# Nanobody design against a Paenibacillus cupin

The target was a cupin type-2 domain-containing protein from Paenibacillus, possibly a single domain of it. The site lay on a set of β-strands and their neighboring loops, a surface mixing charged, polar and nonpolar side chains. All structures and binding effects described here were computed, not measured.

Target sequence: MDIQHFSAGPHPHPYPNSPFTKKILFQEPGRVVFVLTFDPGQQLPVHKHPGACLYATLLEGAGTVYADGQGVEIAHGQAIRVSGEEEFSYRSREHSKSVLYVTLIQS

Starting nanobody: QVQLVESGGGLVQVGGSLRLSCVVSGSDFSVEDIGWYRQAPGKRREMVADIEALGTPIYAGSVKGRFTISRDNAKKTSYLQMNNVKPEDTGVYYCRLESRDDYWGQGTQVTVSS

Modelled complex:
Amino acid sequence: MDIQHFSAGPHPHPYPNSPFTKKILFQEPGRVVFVLTFDPGQQLPVHKHPGACLYATLLEGAGTVYADGQGVEIAHGQAIRVSGEEEFSYRSREHSKSVLYVTLIQS
Amino acid sequence: QVQLVESGGGLVQVGGSLRLSCVVSGSDFSVEDIGWYRQAPGKRREMVADIEALGTPIYAGSVKGRFTISRDNAKKTSYLQMNNVKPEDTGVYYCRLESRDDYWGQGTQVTVSS
């Protein structure tokens, strides 16, 4: 059993000017589990995960998920599944921090 | 012990090109994310580009279309191709290995001159 702890607060690491923060919890060939933390209005830029599938749960806050340019609002407690063949991005709401718990699994 | 060594920095003319390299040792590089950051004098360190093990590259808006990040897992190396450089690209460039423990290189200086 391997337990990883994280805080939903500010960056736990020394790079103070990142547009968002990533904390790796588990990392293995073909799968990774990590947490993204956003200050209000911050954005994860558009990218893809070819050959993998993205599962994410919003643990805190609210924002907009984009898949191939289609935006859907999500709030805490909601979960998403995005195909790796879709362009993915996320923007935290202007008045909300976000904590996004993400699992990527390669097919 | 994980080590990151940047190289390829130096003096480059405005509008020119420069290629930075980051060689990583002591890790399972192929499953880890790698990024490039920079710090100009009197400013905070900022993200330039990031490439996930399972994903396509991510760029800061200020460099998109001019810089290209890549990785060679066999050589445990990341590259940052800097094209059409501008005076504001001057700074120390650091590579970062994103794993369960976060690692940084010592940095390489890039100076853009007219």
């Amino acid at each position: 059993m391997d337990i990883q702890h994280f805080s939903a607060g500010p960056h736990p690491h020394p790079y103070p000017n990142s547009p968002f923060t990533k904390k790796i919890l588990f990392q293995e060939p073909g799968r990774v589990v990590f947490v993204l933390t956003f200050d209000p209005g911050q954005q994860l830029p558009v990218h893809k995960h070819p050959g993998a599938c993205l599962y994410a749960t919003l643990l805190e806050g609210a924002g907009t998920v984009y898949a191939d340019g289609q935006g859907v609002e999500i709030a805490h407690g909601q979960a998403i599944r995005v195909s790796g063949e879709e362009e993915f991005s996320y923007r935290s709401r202007e008045h909300s921090k976000s904590v996004l718990y993400v699992t990527l699994i390669q097919s | 012990q994980v080590q990151l060594v940047e190289s390829g920095g130096g003096l480059v003319q405005v509008g020119g090109s420069l290629r930075l390299s980051c060689v990583v040792s002591g890790s399972d590089f192929s499953v880890e994310d790698i990024g490039w950051y920079r710090q100009a004098p009197g400013k905070r360190r900022e993200m330039v580009a990031d490439i996930e093990a399972l994903g396509t590259p991510i760029y800061a808006g200020s460099v998109k279309g001019r810089f290209t990040i890549s990785r060679d897992n066999a050589k445990k190396t990341s590259y940052l191709q800097m094209n059409n450089v501008k005076p504001e690209d001057t700074g120390v460039y650091y590579c970062r290995l994103e794993s369960r423990d976060d690692y940084w290189g010592q940095g390489t200086q890039v100076t853009v001159s007219s």

Residues are numbered sequentially along each chain, not by an antibody scheme. Every edit was made in the binder, on the running best, which at first was the starting nanobody.

## 1. Arg100Lys

Arg100, in CDR3, formed a salt bridge with target Asp2 and packed against Gln4. Arg100Lys left the binder likely on par with the running best and was not kept. Lysine held both contacts, touched target Leu25 and made a backbone hydrogen bond to Lys23. The conserved positive charge probably explains the tie, and the extra contacts brought no evident gain.

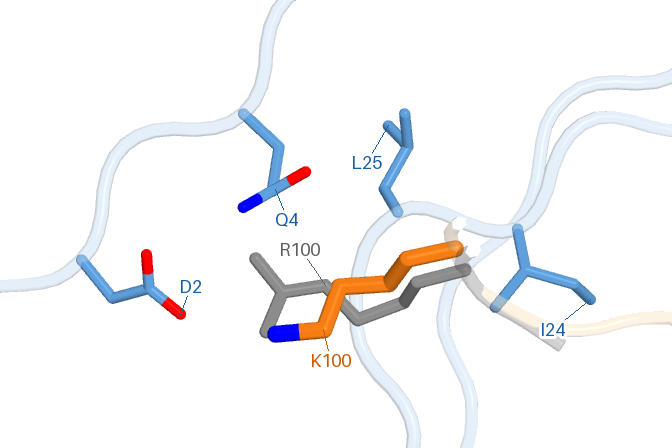
Arg100Lys beside target Asp2, Gln4, Ile24 and Leu25, with the old side chain gray, the new one orange and target residues blue. Here and below, any dashes link polar atoms that lie close in one sampled model; only those that persist from model to model count as bonds in the text.

## 2. Gly55Val

Gly55, in CDR2, only grazed target Lys48 and His49. Relative to the running best, Gly55Val was predicted to make a far poorer binder, and it was dropped. No reliable complex could be modelled. Glycine takes little room and allows backbone angles that β-branched valine resists, so crowding or a distorted loop was a plausible cause.

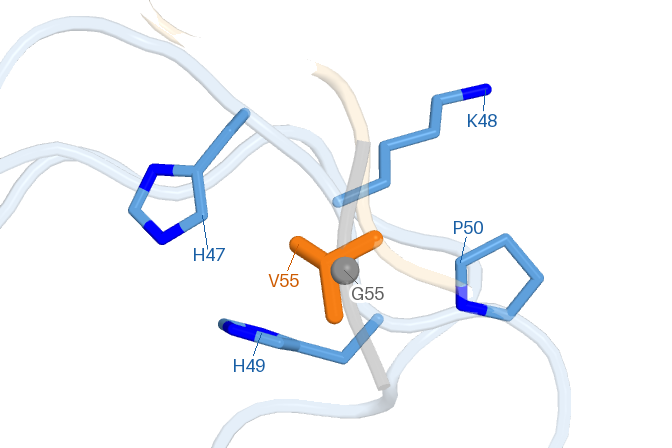
Gly55Val laid onto the earlier design's pose, with target His47, Lys48, His49 and Pro50.

## 3. Asp50Gly/Arg96Lys/Asp102Asn

Asp50, in CDR2, formed a salt bridge with target Lys22. In CDR3, Arg96 brushed target Tyr15 and Lys22, while Asp102 had no consistent contact. Engineered into the running best, these edits greatly loosened predicted binding and were discarded. The variant had no dependable binding mode. Removing the Asp50 carboxylate was the most obvious suspect, though no edit was tested alone.

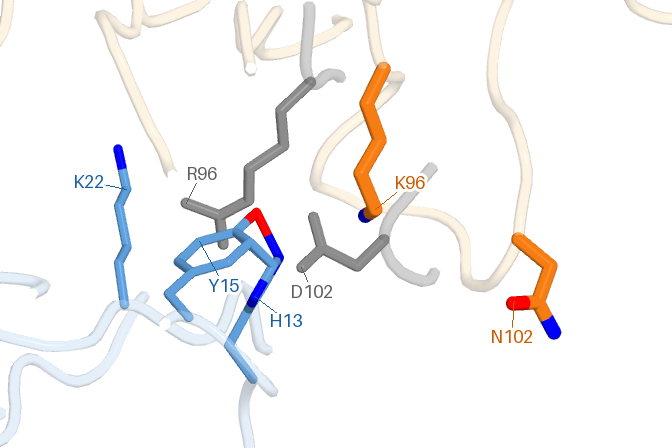
Arg96Lys and Asp102Asn, with target His13, Tyr15 and Lys22.

## 4. Glu32Phe/Tyr59Lys/Arg100Gln

Glu32, in CDR1, rested against target Gln27, and Tyr59, in CDR2, lightly touched Pro45. Arg100 still paired with target Asp2 and packed against Gln4. The combination gave what was likely a much poorer binder and was set aside. Its placement on the target was too uncertain to read contacts from. Each edit changed a charge, and two also exchanged aromatic and charged side chains, so the cause remained open.

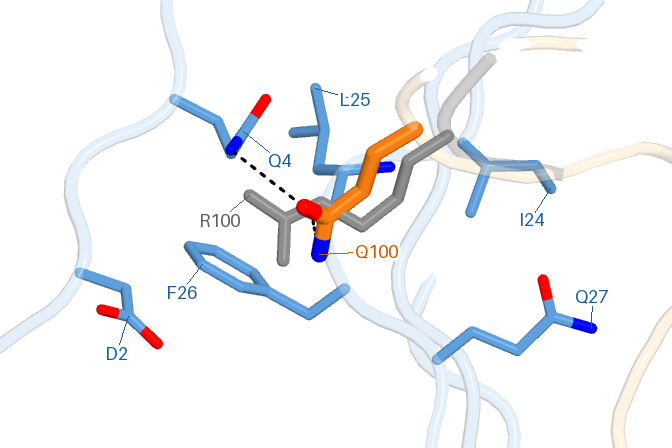
Arg100Gln, with target Asp2, Gln4, Ile24, Leu25, Phe26 and Gln27.

## 5. Ser99Thr/Arg100Pro

Ser99, in CDR3, skimmed target Ile24 and Gln27, next to Arg100 with its Asp2 salt bridge and Gln4 contact. Relative to the running best, Ser99Thr/Arg100Pro made a better predicted binder, which became the new running best.

Thr99 stayed at the margin. Pro100 gave up the salt bridge but packed against target Ile24 and made a backbone hydrogen bond to Lys23, while binder Arg96 gained a hydrogen bond to the backbone of target Lys22. Lys100 had also bonded to Lys23 without benefit, so that bond alone was an unlikely explanation. The pair may have stiffened CDR3 in a shape suited to this strand.

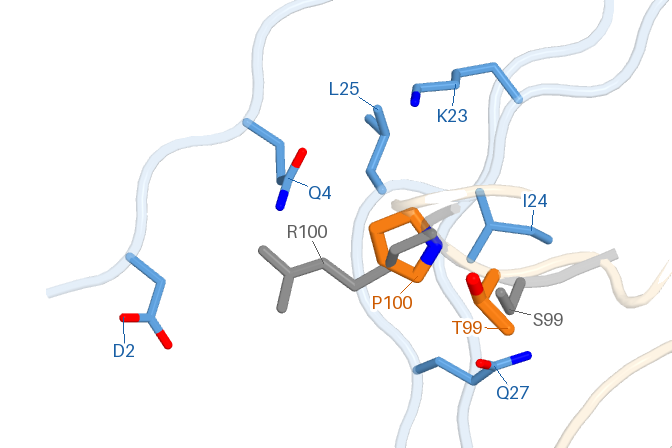
Ser99Thr/Arg100Pro, with target Asp2, Gln4, Lys23, Ile24, Leu25 and Gln27.

## 6. Glu32Asp

Glu32 lay against target Gln27. Introduced into the running best, Glu32Asp preserved predicted binding and was not carried forward. The shorter acid hydrogen-bonded to Gln27, apparently an even trade for the packing of the longer one.

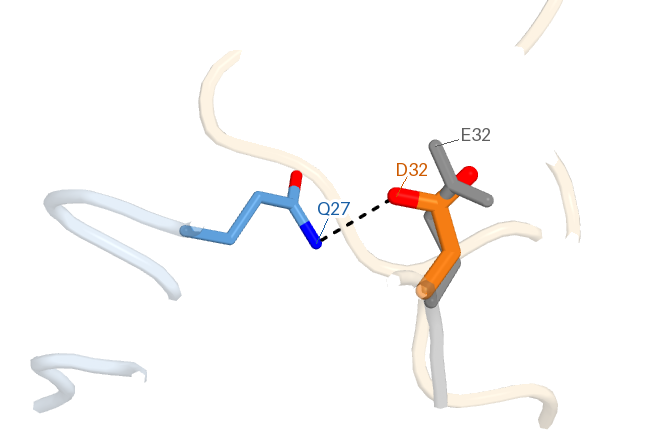
Glu32Asp beside target Gln27.

## 7. Thr56Glu

Thr56, in CDR2, was hydrogen-bonded to the backbone of target Lys48, including a backbone-to-backbone link, and packed against Lys48 and Pro50. Thr56Glu gave a likely better binder and became the running best.

Glutamate kept the same contacts, while binder Glu52 lost its salt bridge with target Lys22, so the contacts did not explain the gain. A negative charge near target Lys48 may have helped, although no salt bridge was modelled there.

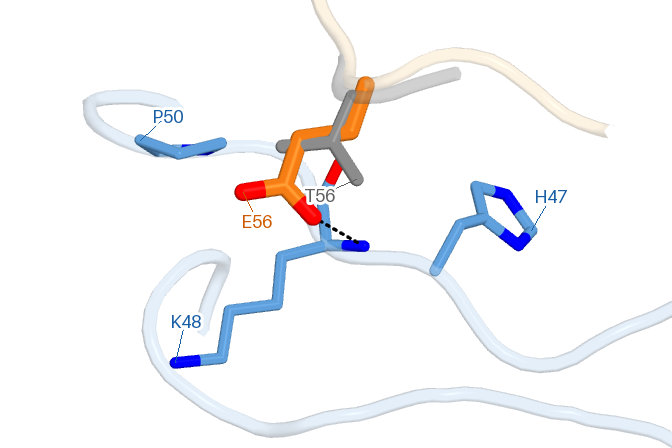
Thr56Glu, with target His47, Lys48 and Pro50.

## 8. Val31Ile/Glu32Gln/Glu52Met

In CDR1, Val31 now packed against target Pro29 and Glu32 against Gln27. Glu52, in CDR2, hydrogen-bonded to target His49. Compared with the running best, the edits made a better predicted binder, and all were carried forward.

Ile31 reached target Glu28 as well as Pro29, and Gln32 stayed against Gln27. Met52 replaced the hydrogen bond with packing against target His47 and His49. Flexible methionine suits the flat faces of histidine rings and costs less to bury than an acid that has lost its salt bridge. Less negative charge near target Glu28 may also have helped, but the contributions could not be separated.

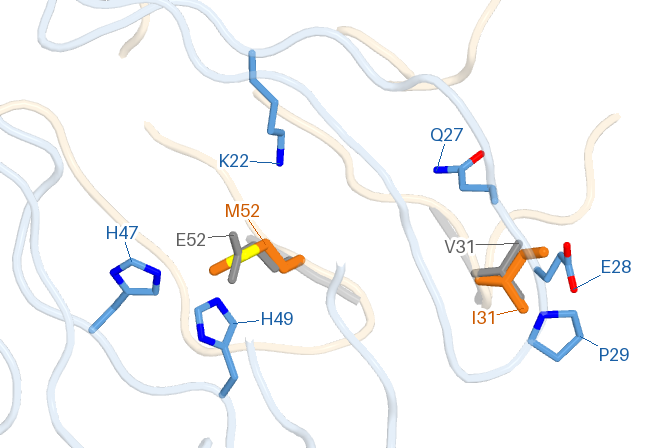
Val31Ile and Glu52Met, with target Lys22, Gln27, Glu28, Pro29, His47 and His49.

## 9. Ile31Asn/Gly55Arg/Ile58Leu

Ile31 covered target Glu28 and Pro29. In CDR2, Gly55 grazed target Lys48 and His49, and Ile58 packed against Phe20 and His47. Built into the running best, these edits sharply loosened predicted binding and were dropped.

Asn31 traded its packing for a backbone hydrogen bond to target Gln27. Arg55 lay against target His49 and Leu104, and Leu58 added Leu44 and Pro45. However, binder Leu54 left target Gly30 and Arg31, and Glu56 lost its backbone-to-backbone bond with Lys48. Together with Gly55Val, this suggested that a side chain at position 55 displaced CDR2, though the other edits may have contributed.

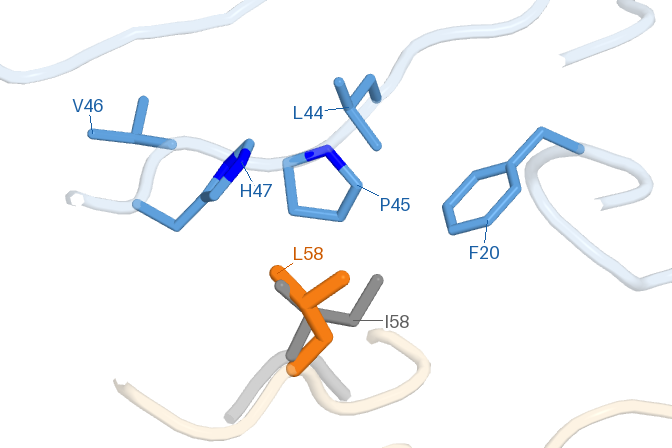
Ile58Leu, with target Phe20, Leu44, Pro45, Val46 and His47.

## 10. Glu56Leu

Glu56 hydrogen-bonded to the backbone of target Lys48 and packed against Lys48 and Pro50. Glu56Leu gave a likely poorer binder and was not kept. Leucine retained the backbone-to-backbone bond and the Pro50 contact but lost the remaining hydrogen bonding and packing with Lys48. With the earlier gain over threonine, this suggested a preference for a polar, ideally acidic, side chain.

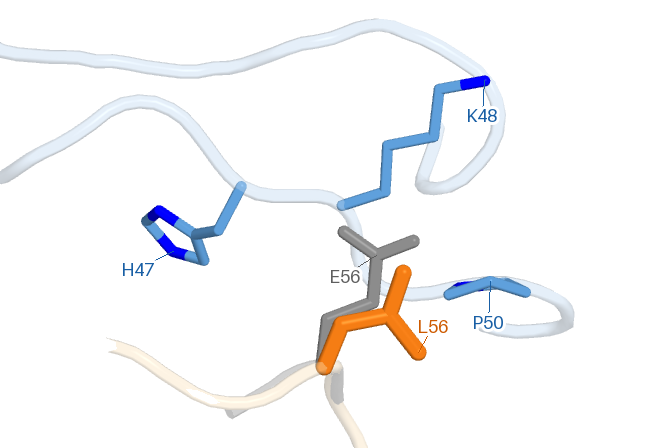
Glu56Leu, with target His47, Lys48 and Pro50.

## 11. Asp33Tyr

Asp33, in CDR1, formed a salt bridge with target Lys22. Relative to the running best, Asp33Tyr made a far poorer predicted binder and was discarded. The ring packed against target Lys22, Ile24 and Val32, but the salt bridge was gone and binder Leu54 lost touch with target Arg31. Nonpolar contact apparently could not replace charge pairing, and the bulk may have shifted CDR2.

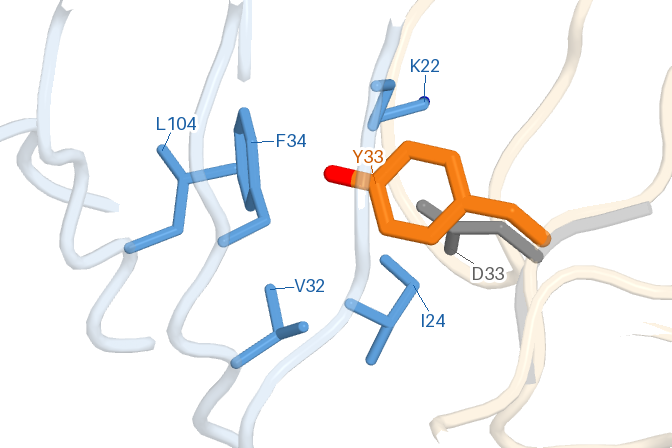
Asp33Tyr, with target Lys22, Ile24, Val32, Phe34 and Leu104.

## 12. Ile31Asn/Asp33Ser/Asp50Asn

Ile31 sat against target Glu28 and Pro29, while Asp33 and Asp50 both paired with Lys22. Placed in the running best, the edits greatly weakened predicted binding and were not adopted.

Ser33 hydrogen-bonded to target Lys22, and Asn50 hardly reached it. Asn31 kept Pro29, lost Glu28 and made a backbone hydrogen bond to Gln27. Elsewhere, binder Met52 left target His49, Leu54 gained a backbone hydrogen bond to it, and Glu98 packed against Lys22. Neutralizing the aspartates was the likeliest cause, since small polar groups cannot balance a lysine's charge, although Ile31Asn may have added to the loss.

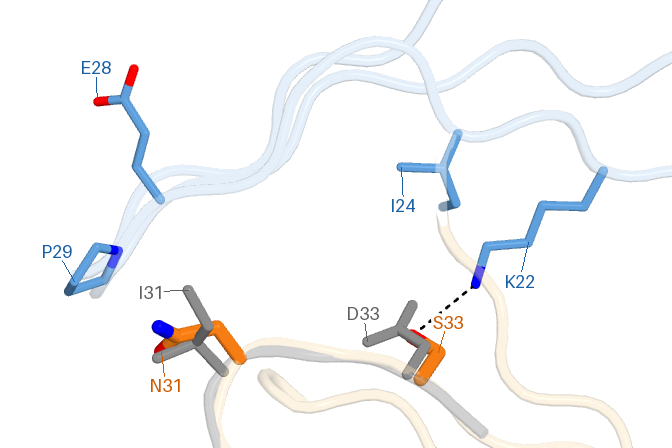
Ile31Asn and Asp33Ser, with target Lys22, Ile24, Glu28 and Pro29.

## 13. Thr99Met

Thr99 only skimmed target Ile24 and Gln27. Thr99Met was likely on par with the running best, so threonine stayed. Methionine made the same faint contacts, suggesting that the extra length found no surface to use.

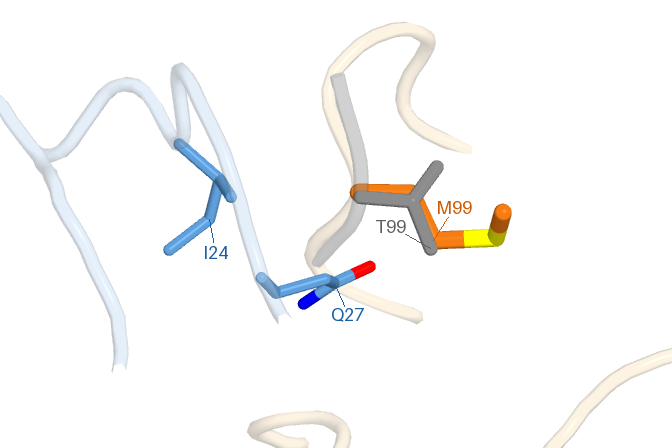
Thr99Met, with target Ile24 and Gln27.

## 14. Tyr59Ser/Pro100His

Tyr59 lightly touched target Pro45. Pro100 packed against target Gln4 and Ile24 and made a backbone hydrogen bond to Lys23. Against the running best, Tyr59Ser/Pro100His made a poorer predicted binder and was dropped.

Ser59 remained peripheral. His100 kept the Lys23 bond and Gln4 packing and added a hydrogen bond to Gln4, but left Ile24. Losing proline's fit and rigidity may have been responsible, although Tyr59 could also have supported the nanobody's own fold.

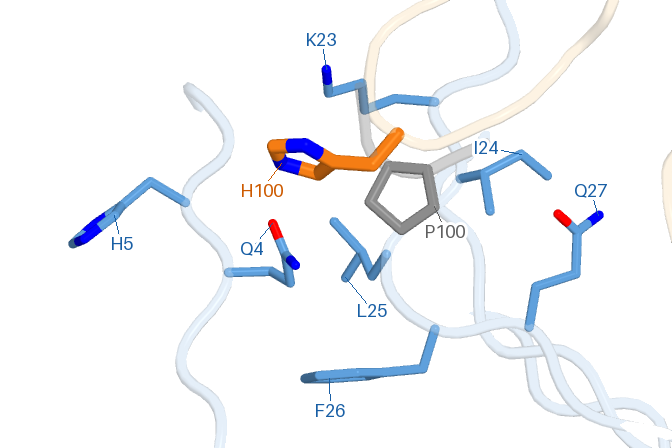
Pro100His, with target Gln4, His5, Lys23, Ile24, Leu25, Phe26 and Gln27.

## 15. Leu54Ser/Glu56Gln/Arg96Ala

Leu54, in CDR2, nestled against target Gly30, Arg31, Leu104 and Gln106. Glu56 lay along target Lys48 and Pro50, and Arg96 hydrogen-bonded to the backbone of Lys22. Engineered into the running best, these edits severely loosened predicted binding and were discarded. No credible bound arrangement emerged. They removed a nonpolar anchor, a negative charge and a hydrogen-bond donor at once, and any of these could have mattered.

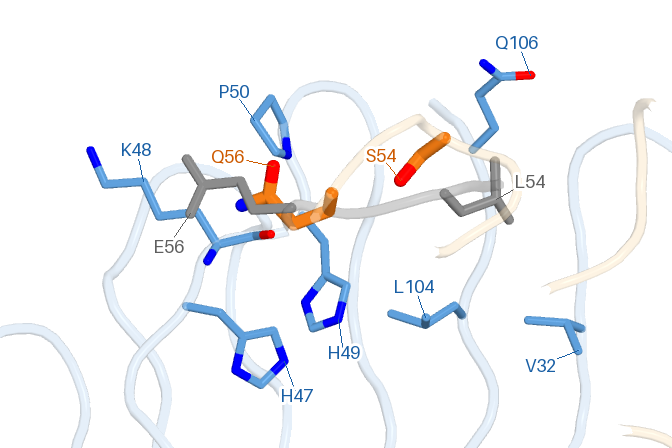
Leu54Ser and Glu56Gln laid onto the earlier design's pose, with target Val32, His47, Lys48, His49, Pro50, Leu104 and Gln106.

## 16. Ile31Phe

Ile31 packed against target Glu28 and Pro29. Ile31Phe gave a binder likely equivalent to the running best and was not kept. The ring also reached target Gln27, which gained a hydrogen bond from binder Gln32 and packing from Pro100. The position seemed to accommodate a larger nonpolar group without profiting from it.

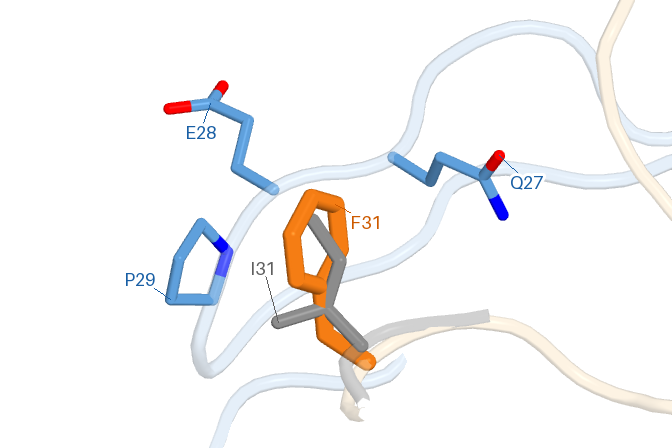
Ile31Phe, with target Gln27, Glu28 and Pro29.

## The resulting design

The overall best was variant 8, carrying Val31Ile/Glu32Gln/Glu52Met/Thr56Glu/Ser99Thr/Arg100Pro. It was predicted to bind far better than the starting nanobody, with moderate confidence in the modelled interface.

Final sequence: QVQLVESGGGLVQVGGSLRLSCVVSGSDFSIQDIGWYRQAPGKRREMVADIMALGEPIYAGSVKGRFTISRDNAKKTSYLQMNNVKPEDTGVYYCRLETPDDYWGQGTQVTVSS

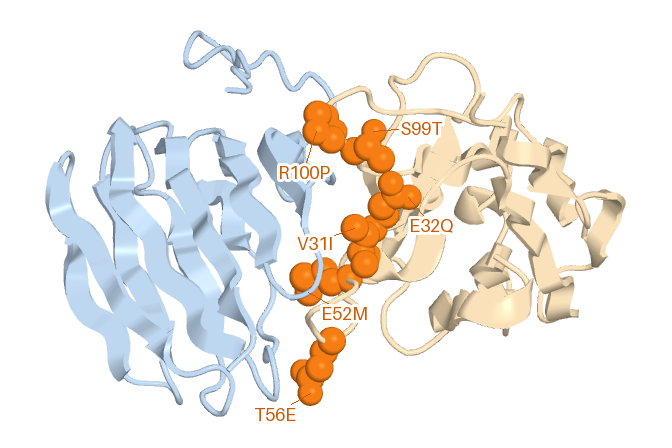
The final complex, with the target pale blue, the binder pale orange and side chains that differ from the start as orange spheres.

## What this target wants from a binder

The predictions favored acidic side chains around target Lys22, supplied by binder Asp33, Asp50 and Glu98. The evidence was most direct for Asp33. Asp50 was changed only in combinations, and Glu98 was never varied.

In CDR2, they favored glycine at position 55 and glutamate at 56, held against the backbone of target Lys48. Nonpolar residues completed the modelled interface: Met52 on the target's histidines, Leu54 near Gly30 and Leu104, and Ile58 with framework Met47 on Phe20. None of these was tested alone.

In CDR3, the better-predicted designs had Pro100 against target Ile24 and Arg96 bonded to the Lys22 backbone, and they managed without the Asp2 salt bridge. Position 31 accepted isoleucine or phenylalanine over target Pro29, position 32 accommodated glutamate, aspartate or glutamine beside Gln27, and position 99 was tolerant.

The predictions argued against neutralizing the aspartates at target Lys22, adding a side chain at binder position 55, or placing leucine at 56. New contacts were a poor guide by themselves, especially when they came at the cost of that charge pairing or the seating of CDR2.